User: What surface does this antibody Fv cover on its target, a Flavobacteriales secretion system C-terminal sorting domain-containing protein?

Target: MRNIIFFIFYIFIGITQLSAQTGTRHNPMSLQNEEKVVLISPNPATNQITVNASKVSTKVNSIAIYSIIGNEVLNIRPESNTVVMNVANLKKGKYIVKTFFSNGNSEVTTLIKN

Starting binder: VH: QVQLQESGPGLVKPSETLSLTCTVSGGSIIDEFVDWGWIRQPPGKGLEWIGSIDLGVIREYNPSLKSRVTISVDTSKNQFSLKMNSMTAADTAVYYCARLKYVRGRSSGGPVGPAFDYWGQGTLVTVSS VL: QSALTQPPSVSGAPGQRVAISCTGSSANIGADALPHWYQQLPRTAPKLLIYGGNNRPSGVPDRFSGSQSGTSASLVITGLQPEDEADYFCQSWDSSNGYQVFGTGTKVTVL

Co-folded model of the target and the binder:
Amino acid sequence: MRNIIFFIFYIFIGITQLSAQTGTRHNPMSLQNEEKVVLISPNPATNQITVNASKVSTKVNSIAIYSIIGNEVLNIRPESNTVVMNVANLKKGKYIVKTFFSNGNSEVTTLIKN
Amino acid sequence: QVQLQESGPGLVKPSETLSLTCTVSGGSIIDEFVDWGWIRQPPGKGLEWIGSIDLGVIREYNPSLKSRVTISVDTSKNQFSLKMNSMTAADTAVYYCARLKYVRGRSSGGPVGPAFDYWGQGTLVTVSS
Amino acid sequence: QSALTQPPSVSGAPGQRVAISCTGSSANIGADALPHWYQQLPRTAPKLLIYGGNNRPSGVPDRFSGSQSGTSASLVITGLQPEDEADYFCQSWDSSNGYQVFGTGTKVTVL
Repeated sequence: MRNIIFFIFYIFIGITQLSAQTGTRHNPMSLQNEEKVVLISPNPATNQITVNASKVSTKVNSIAIYSIIGNEVLNIRPESNTVVMNVANLKKGKYIVKTFFSNGNSEVTTLIKN
Repeated sequence: QVQLQESGPGLVKPSETLSLTCTVSGGSIIDEFVDWGWIRQPPGKGLEWIGSIDLGVIREYNPSLKSRVTISVDTSKNQFSLKMNSMTAADTAVYYCARLKYVRGRSSGGPVGPAFDYWGQGTLVTVSS
Repeated sequence: QSALTQPPSVSGAPGQRVAISCTGSSANIGADALPHWYQQLPRTAPKLLIYGGNNRPSGVPDRFSGSQSGTSASLVITGLQPEDEADYFCQSWDSSNGYQVFGTGTKVTVL
């Protein structure tokens, strides 16, 4: 029995129902995902949002908002991991908020603007 | 199981445009937890990041290459592509596509630098007249 | 962007310990910049070996480990085996711009 292929298919099926129970959720050829550390509220938004990455000590370097076609519509360089952004001038629609950390990593979150 | 496979020409003439495609199977190219990247390796040298694309639309490029590189996505085929203009002999390399994964450190619980966790097998591109 | 500096080669006999250095600047390696390591077997693609300084992906033997001090990091292989003969690359990023930076590579030879 090929253990890696069998585990991979078994884990994928089980993960849709019960993903975090055992070490078998480890894919030998991939990294384990963790929950997002950036939270955006309110979402949907009207005038402003709070981008909250206070769960982690890694510094936020910048936050960028993109339209769904990839145009950058807002970019700031905050001094905190809890950041208020004015979005009142954004047109109604769906946006991508990308948070860039000082360690070169990033995280994306969907924003719905009313 | 995510797999990546490069395709495209192995030989490009000087001043012409390289066009490579990476086909992704076993996972969606549109994924909030990963970016998709191109890396090259000249003979006998180190690895060089060319650029990456996130959610099919957000692009980052190596500043030294940015003026001649475009990365794009075809979501219907689950593919992403590299175009590199004005090729020279210095661009001869093995070209890899790879998945760039958001990862976390054990001690902080927060993000650490992103890692390339799945790679294509690579394709040699030779620039020769 | 400059590459991270690695020795061109290291060697050891089976069962021995070898260490591969990766040296950068404080923008590349330090408390907030935890390098990754890749193994590249002959004529194959690189494979992630160590991430975030000292974390092993599933399936990587515990004889591989990472360490870091100042602007330098090391990949350590204990109990060296013939299948460990490969090229090894470190990776970090430039914290001033967030772009990926790879090391020059180290060939490990098993004697």

Advisor: It covers strands carrying Y66, I96, K98 and V108, plus loops around L31, V56 and N103. Every structure and binding outcome here is computed, not measured. HC and LC mark the binder's heavy and light chains, unmarked residues are the target's, and numbering is sequential along each chain.

User: HC P111 touches V56 and N105, and its backbone bonds to N103. How does HC P111L stack up against the start?

Advisor: Far ahead in predicted binding, becoming the current lead. Leucine keeps those contacts and adds V37, T58 and F101, probably filling space proline leaves empty. The pose shifts, adding backbone hydrogen bonds with T58 and, through HC G109, S57.

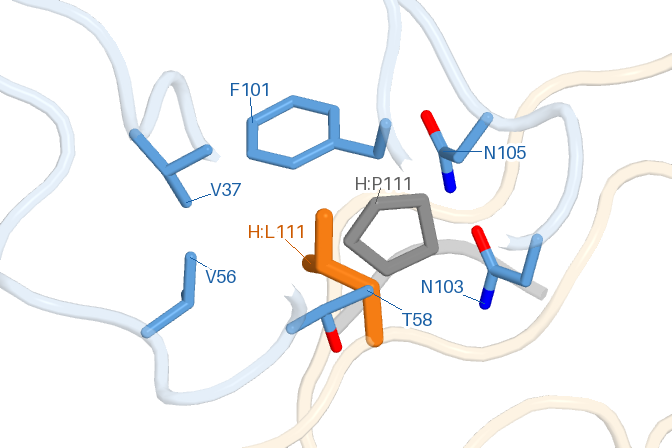
HC P111L beside V37, V56, T58 and F101, with the old side chain gray, the new orange and target residues blue. Only one of the repeated predictions is pictured each time, with dashes for its possible hydrogen bonds; only those that persist from model to model count as bonds in the text.

User: HC D35 forms a salt bridge with K98; HC R104 forms one with E107 and lies along N33 to E35. Does HC D35E/R104K improve binding, or is it a liability?

Advisor: It's a severe predicted liability. No reliable pose emerges, so contacts cannot explain it or single out either edit.

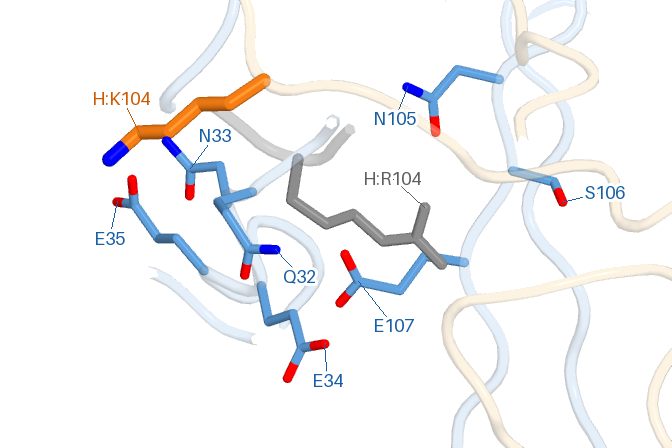
HC R104K near N33, E34 and E107, overlaid on the earlier pose.

User: HC I58 rests against Y66, I96 and K98. Would HC I58W outcompete the current lead?

Advisor: No, it is predicted to lose badly. Tryptophan reaches the same residues, but its bulk probably displaces the binder: HC E60 leaves F100, and HC G110 loses its bond to S57.

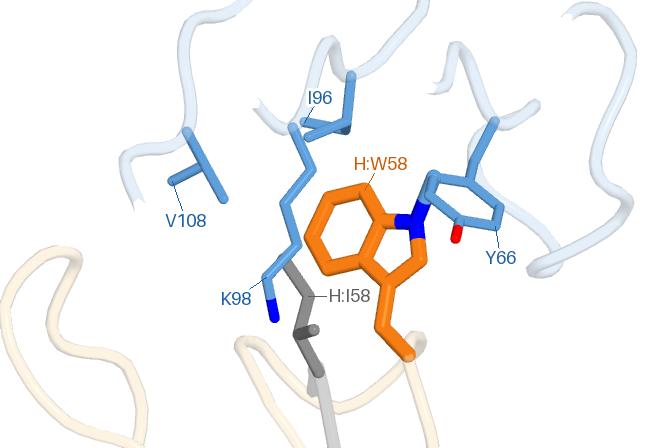
HC I58W beside Y66, I96 and K98.

User: HC Y102 touches N105 and hydrogen-bonds to S106; LC P57 has no consistent partner. What's the verdict on HC Y102V/LC P57W?

Advisor: Unfavorable: weaker predicted binding. Valine touches N33 and N105, and tryptophan reaches M29. Losing the S106 bonds from HC Y102 and HC R104 may outweigh that.

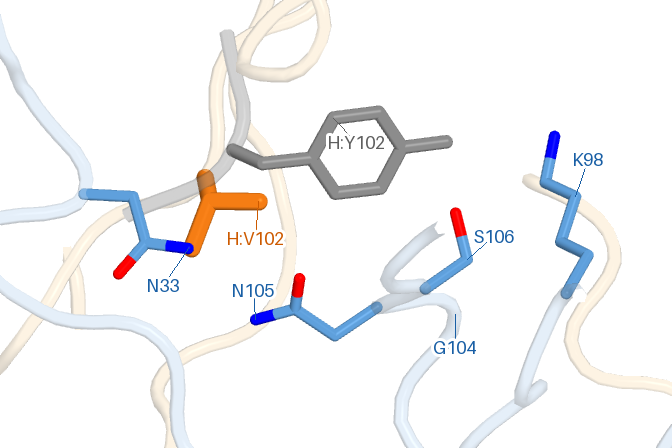
HC Y102V beside N33, N105 and S106.

User: HC V34 lacks a steady contact, while HC K101 touches L31 and pairs with E34. What is the impact of HC V34Y/K101A/Y102N?

Advisor: Positive, the predictions suggest, and all three enter the current lead. Tyrosine hydrogen-bonds to Q32, asparagine bonds to the S106 backbone, and alanine only grazes L31. The new bonds may repay the lost salt bridge, though no edit earns individual credit.

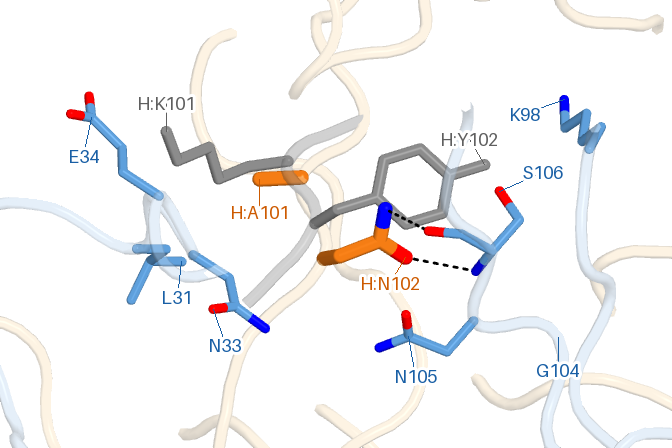
HC K101A/Y102N beside L31, E34, N105 and S106.

User: HC E32 pairs with K36, HC P114 lies against G104 and N105, and LC A33 grazes N103. Would HC E32R/HC P114T/LC A33G make the complex more or less stable?

Advisor: Less stable, as modelled. Arginine merely brushes V108, threonine keeps only G104, and glycine still grazes N103. Reversing the charge that complements K36 is a plausible cost.

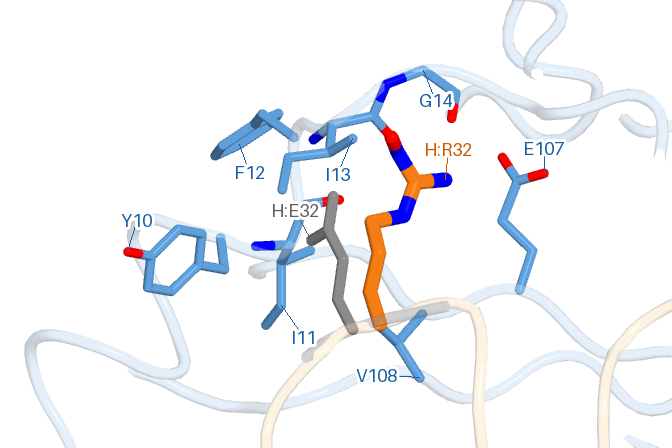
HC E32R near E107 and V108, with the old binder overlaid on the new pose.

User: HC L111 nestles among V56, T58, F101 and N105; HC G113 grazes N103, and LC S95 grazes S102. How does HC L111R/HC G113L/LC S95N compare with the current lead?

Advisor: Far behind in predicted binding, with no dependable pose. Burying a charge or crowding the loop could be responsible, but no contacts confirm it.

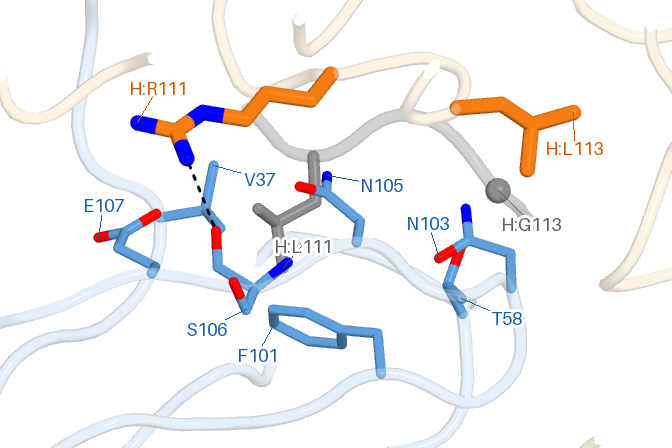
HC L111R/G113L near V37, T58, F101 and N103.

User: HC L55 covers I96 and V108, and LC W93 covers N103 and G104. Does HC L55S/LC W93H help or hurt?

Advisor: It hurts predicted binding greatly. Serine holds no steady contact, and histidine keeps only N103. Both shed nonpolar surface, which likely loosens the packing.

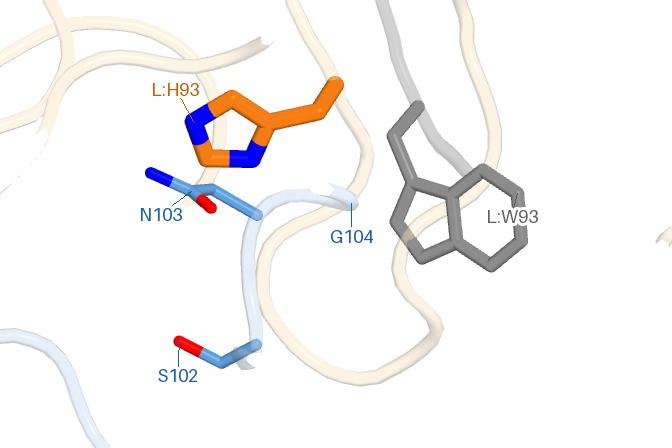
LC W93H beside S102, N103 and G104.

User: HC V103 touches L31, HC G109 bonds to the S57 backbone, and LC P57 skims P28. Would HC V103I/HC G109W/LC P57M outcompete the current lead?

Advisor: No, it is expected to lose. Isoleucine and methionine touch L31, and backbone bonds to N105 and S57 appear, while LC D32 loses its bond to N103. The contacts don't clearly explain the decline.

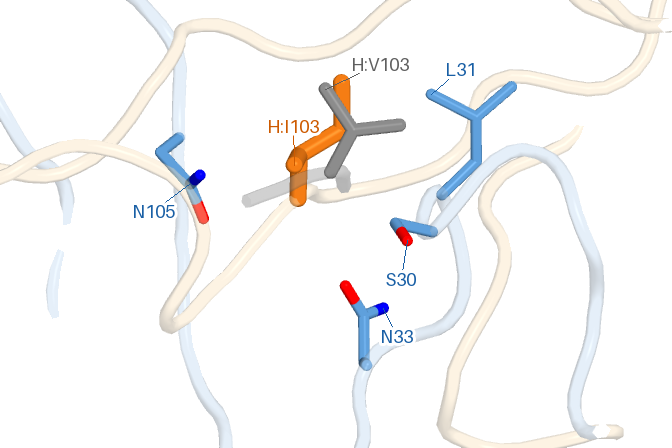
HC V103I near L31 and N105, with the old binder overlaid on the new pose.

User: Back at the Y66, I96 and K98 patch, what's the verdict on HC I58V?

Advisor: Unfavorable: much weaker predicted binding. Valine keeps Y66 and K98 but loses I96 as the pose shifts. Since tryptophan also fares badly, this patch seems to need a close fit.

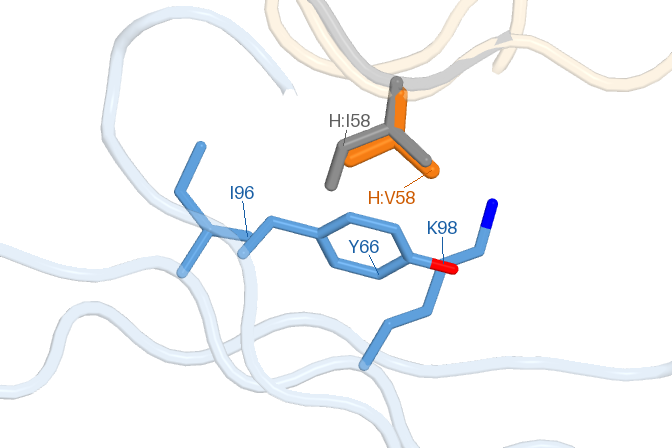
HC I58V near Y66, I96 and K98, with the old binder overlaid on the new pose.

User: HC I58 sits in that patch, HC E32 pairs with K36, and LC S58 skims P28. How would you describe the impact of HC E32M/HC I58L/LC S58H?

Advisor: Strongly negative, by prediction. Methionine touches K36 without pairing charges, leucine misses K98, and histidine brushes H26. HC D35 also loses its K98 salt bridge, so both charge and shape may contribute.

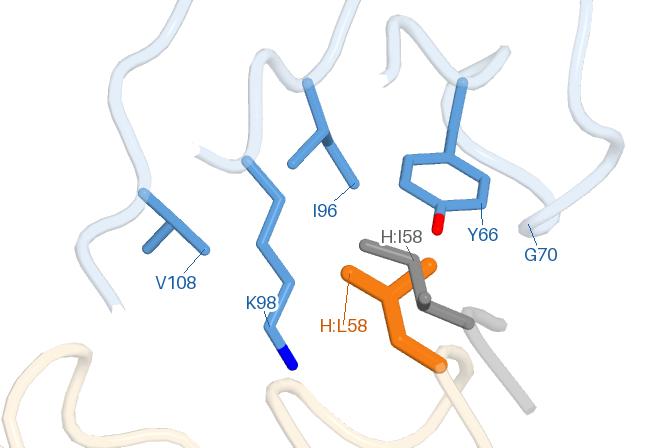
HC I58L beside Y66, I96 and K98.

User: HC N102 bonds to the S106 backbone, and the HC V112 backbone bonds to N105. With LC S58 again changing beside P28, would HC N102T/HC V112H/LC S58I make the complex more or less stable?

Advisor: Less stable, as computed. Histidine keeps the backbone bond, isoleucine finds no steady partner, and threonine touches N105 without bonding to S106. That echoes the HC Y102V round, suggesting the S106 bond matters.

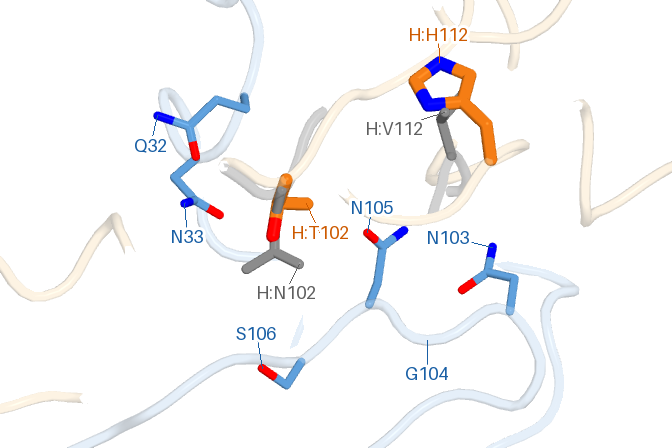
HC N102T/V112H beside N105 and S106.

User: HC D35 pairs with K98, HC G110 grazes S57 and T58, and LC S58 skims P28. Where does HC D35F/HC G110Y/LC S58A stand against the current lead?

Advisor: Behind it in predicted binding. Phenylalanine only brushes S106, tyrosine adds no contact, and alanine has no steady partner. Removing a charge partner from K98 is a likely cost.

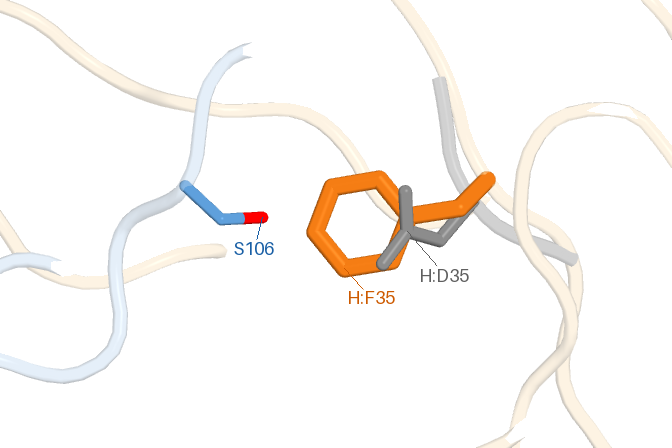
HC D35F near S106, with the old binder overlaid on the new pose.

User: HC V103 touches L31, and HC R104 now touches just N33. Is HC V103M/R104K an improvement or a liability?

Advisor: It improves predicted binding, and both edits join the current lead. Methionine keeps L31, while lysine lies along S30 to N33 and hydrogen-bonds to the backbones of N27, P28, S30 and L31. Backbone carbonyls suit its positive charge, which may explain the gain. Yet the same edit fares badly alongside HC D35E in an earlier design, so context appears to matter.

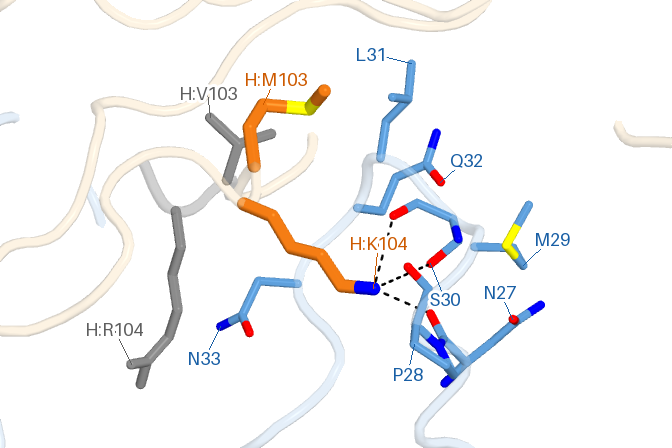
HC V103M/R104K along N27 to N33, with the old binder overlaid on the new pose.

User: HC G109 holds S57 through its backbone. Would HC G109Y outcompete the current lead?

Advisor: No, it is predicted to lose. The S57 bonds persist, but the pose shifts and HC K104 loses N27 and Q32. Bulk here may disturb contacts elsewhere, consistent with the round containing HC G109W.

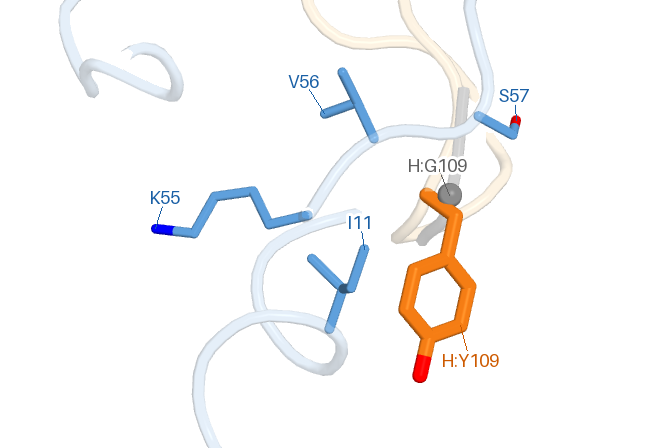
HC G109Y beside K55, V56 and S57.

User: HC R99 grazes Q32, and LC P57 now rests on L31. What's the verdict on HC R99W/LC P57F?

Advisor: Unfavorable: far weaker predicted binding. Neither ring makes steady contact, HC Y34 loses its bond to E34, and HC K104 loses those to the N27 and S30 backbones. The rings may unsettle the fit around that target loop.

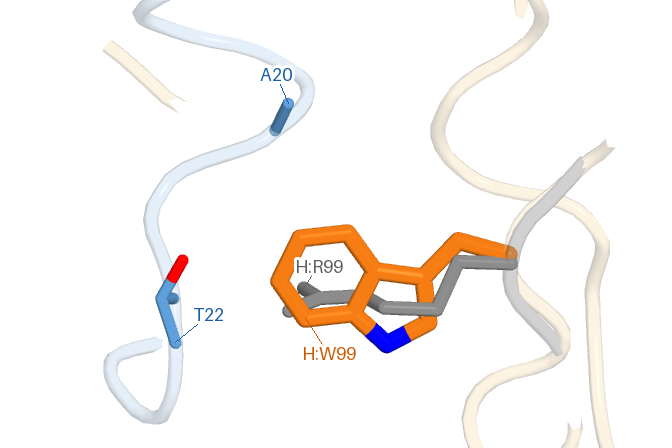
HC R99W with A20 and T22.

User: Which design is best overall, and what does this target want?

Advisor: The best carries HC P111L/V34Y/K101A/Y102N/V103M/R104K and is predicted to bind far better than the start.

Final binder: VH: QVQLQESGPGLVKPSETLSLTCTVSGGSIIDEFYDWGWIRQPPGKGLEWIGSIDLGVIREYNPSLKSRVTISVDTSKNQFSLKMNSMTAADTAVYYCARLANMKGRSSGGLVGPAFDYWGQGTLVTVSS VL: QSALTQPPSVSGAPGQRVAISCTGSSANIGADALPHWYQQLPRTAPKLLIYGGNNRPSGVPDRFSGSQSGTSASLVITGLQPEDEADYFCQSWDSSNGYQVFGTGTKVTVL

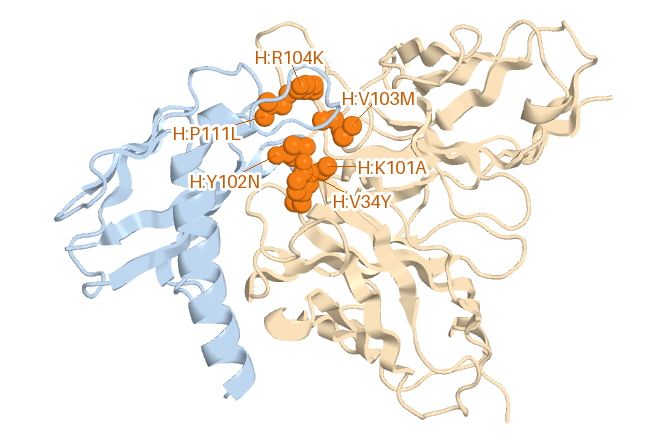
The final complex, with the target pale blue, the binder pale orange and changed side chains as orange spheres.

The predictions favor closely fitted aliphatic side chains, most clearly HC L111 among V37, V56 and F101, and HC I58 against Y66, I96 and K98. Combined edits suggest, less directly, keeping nonpolar packing at HC L55 and LC W93, acids at HC E32 and HC D35 for K36 and K98, and a hydrogen bond from HC N102 to S106. Around L31, the favored combination is aromatic HC Y34, nonpolar HC M103 and positive HC K104.

They disfavor enlarging or shrinking HC I58, placing a ring at HC G109, and combinations that remove those salt bridges or put rings at HC R99 and LC P57.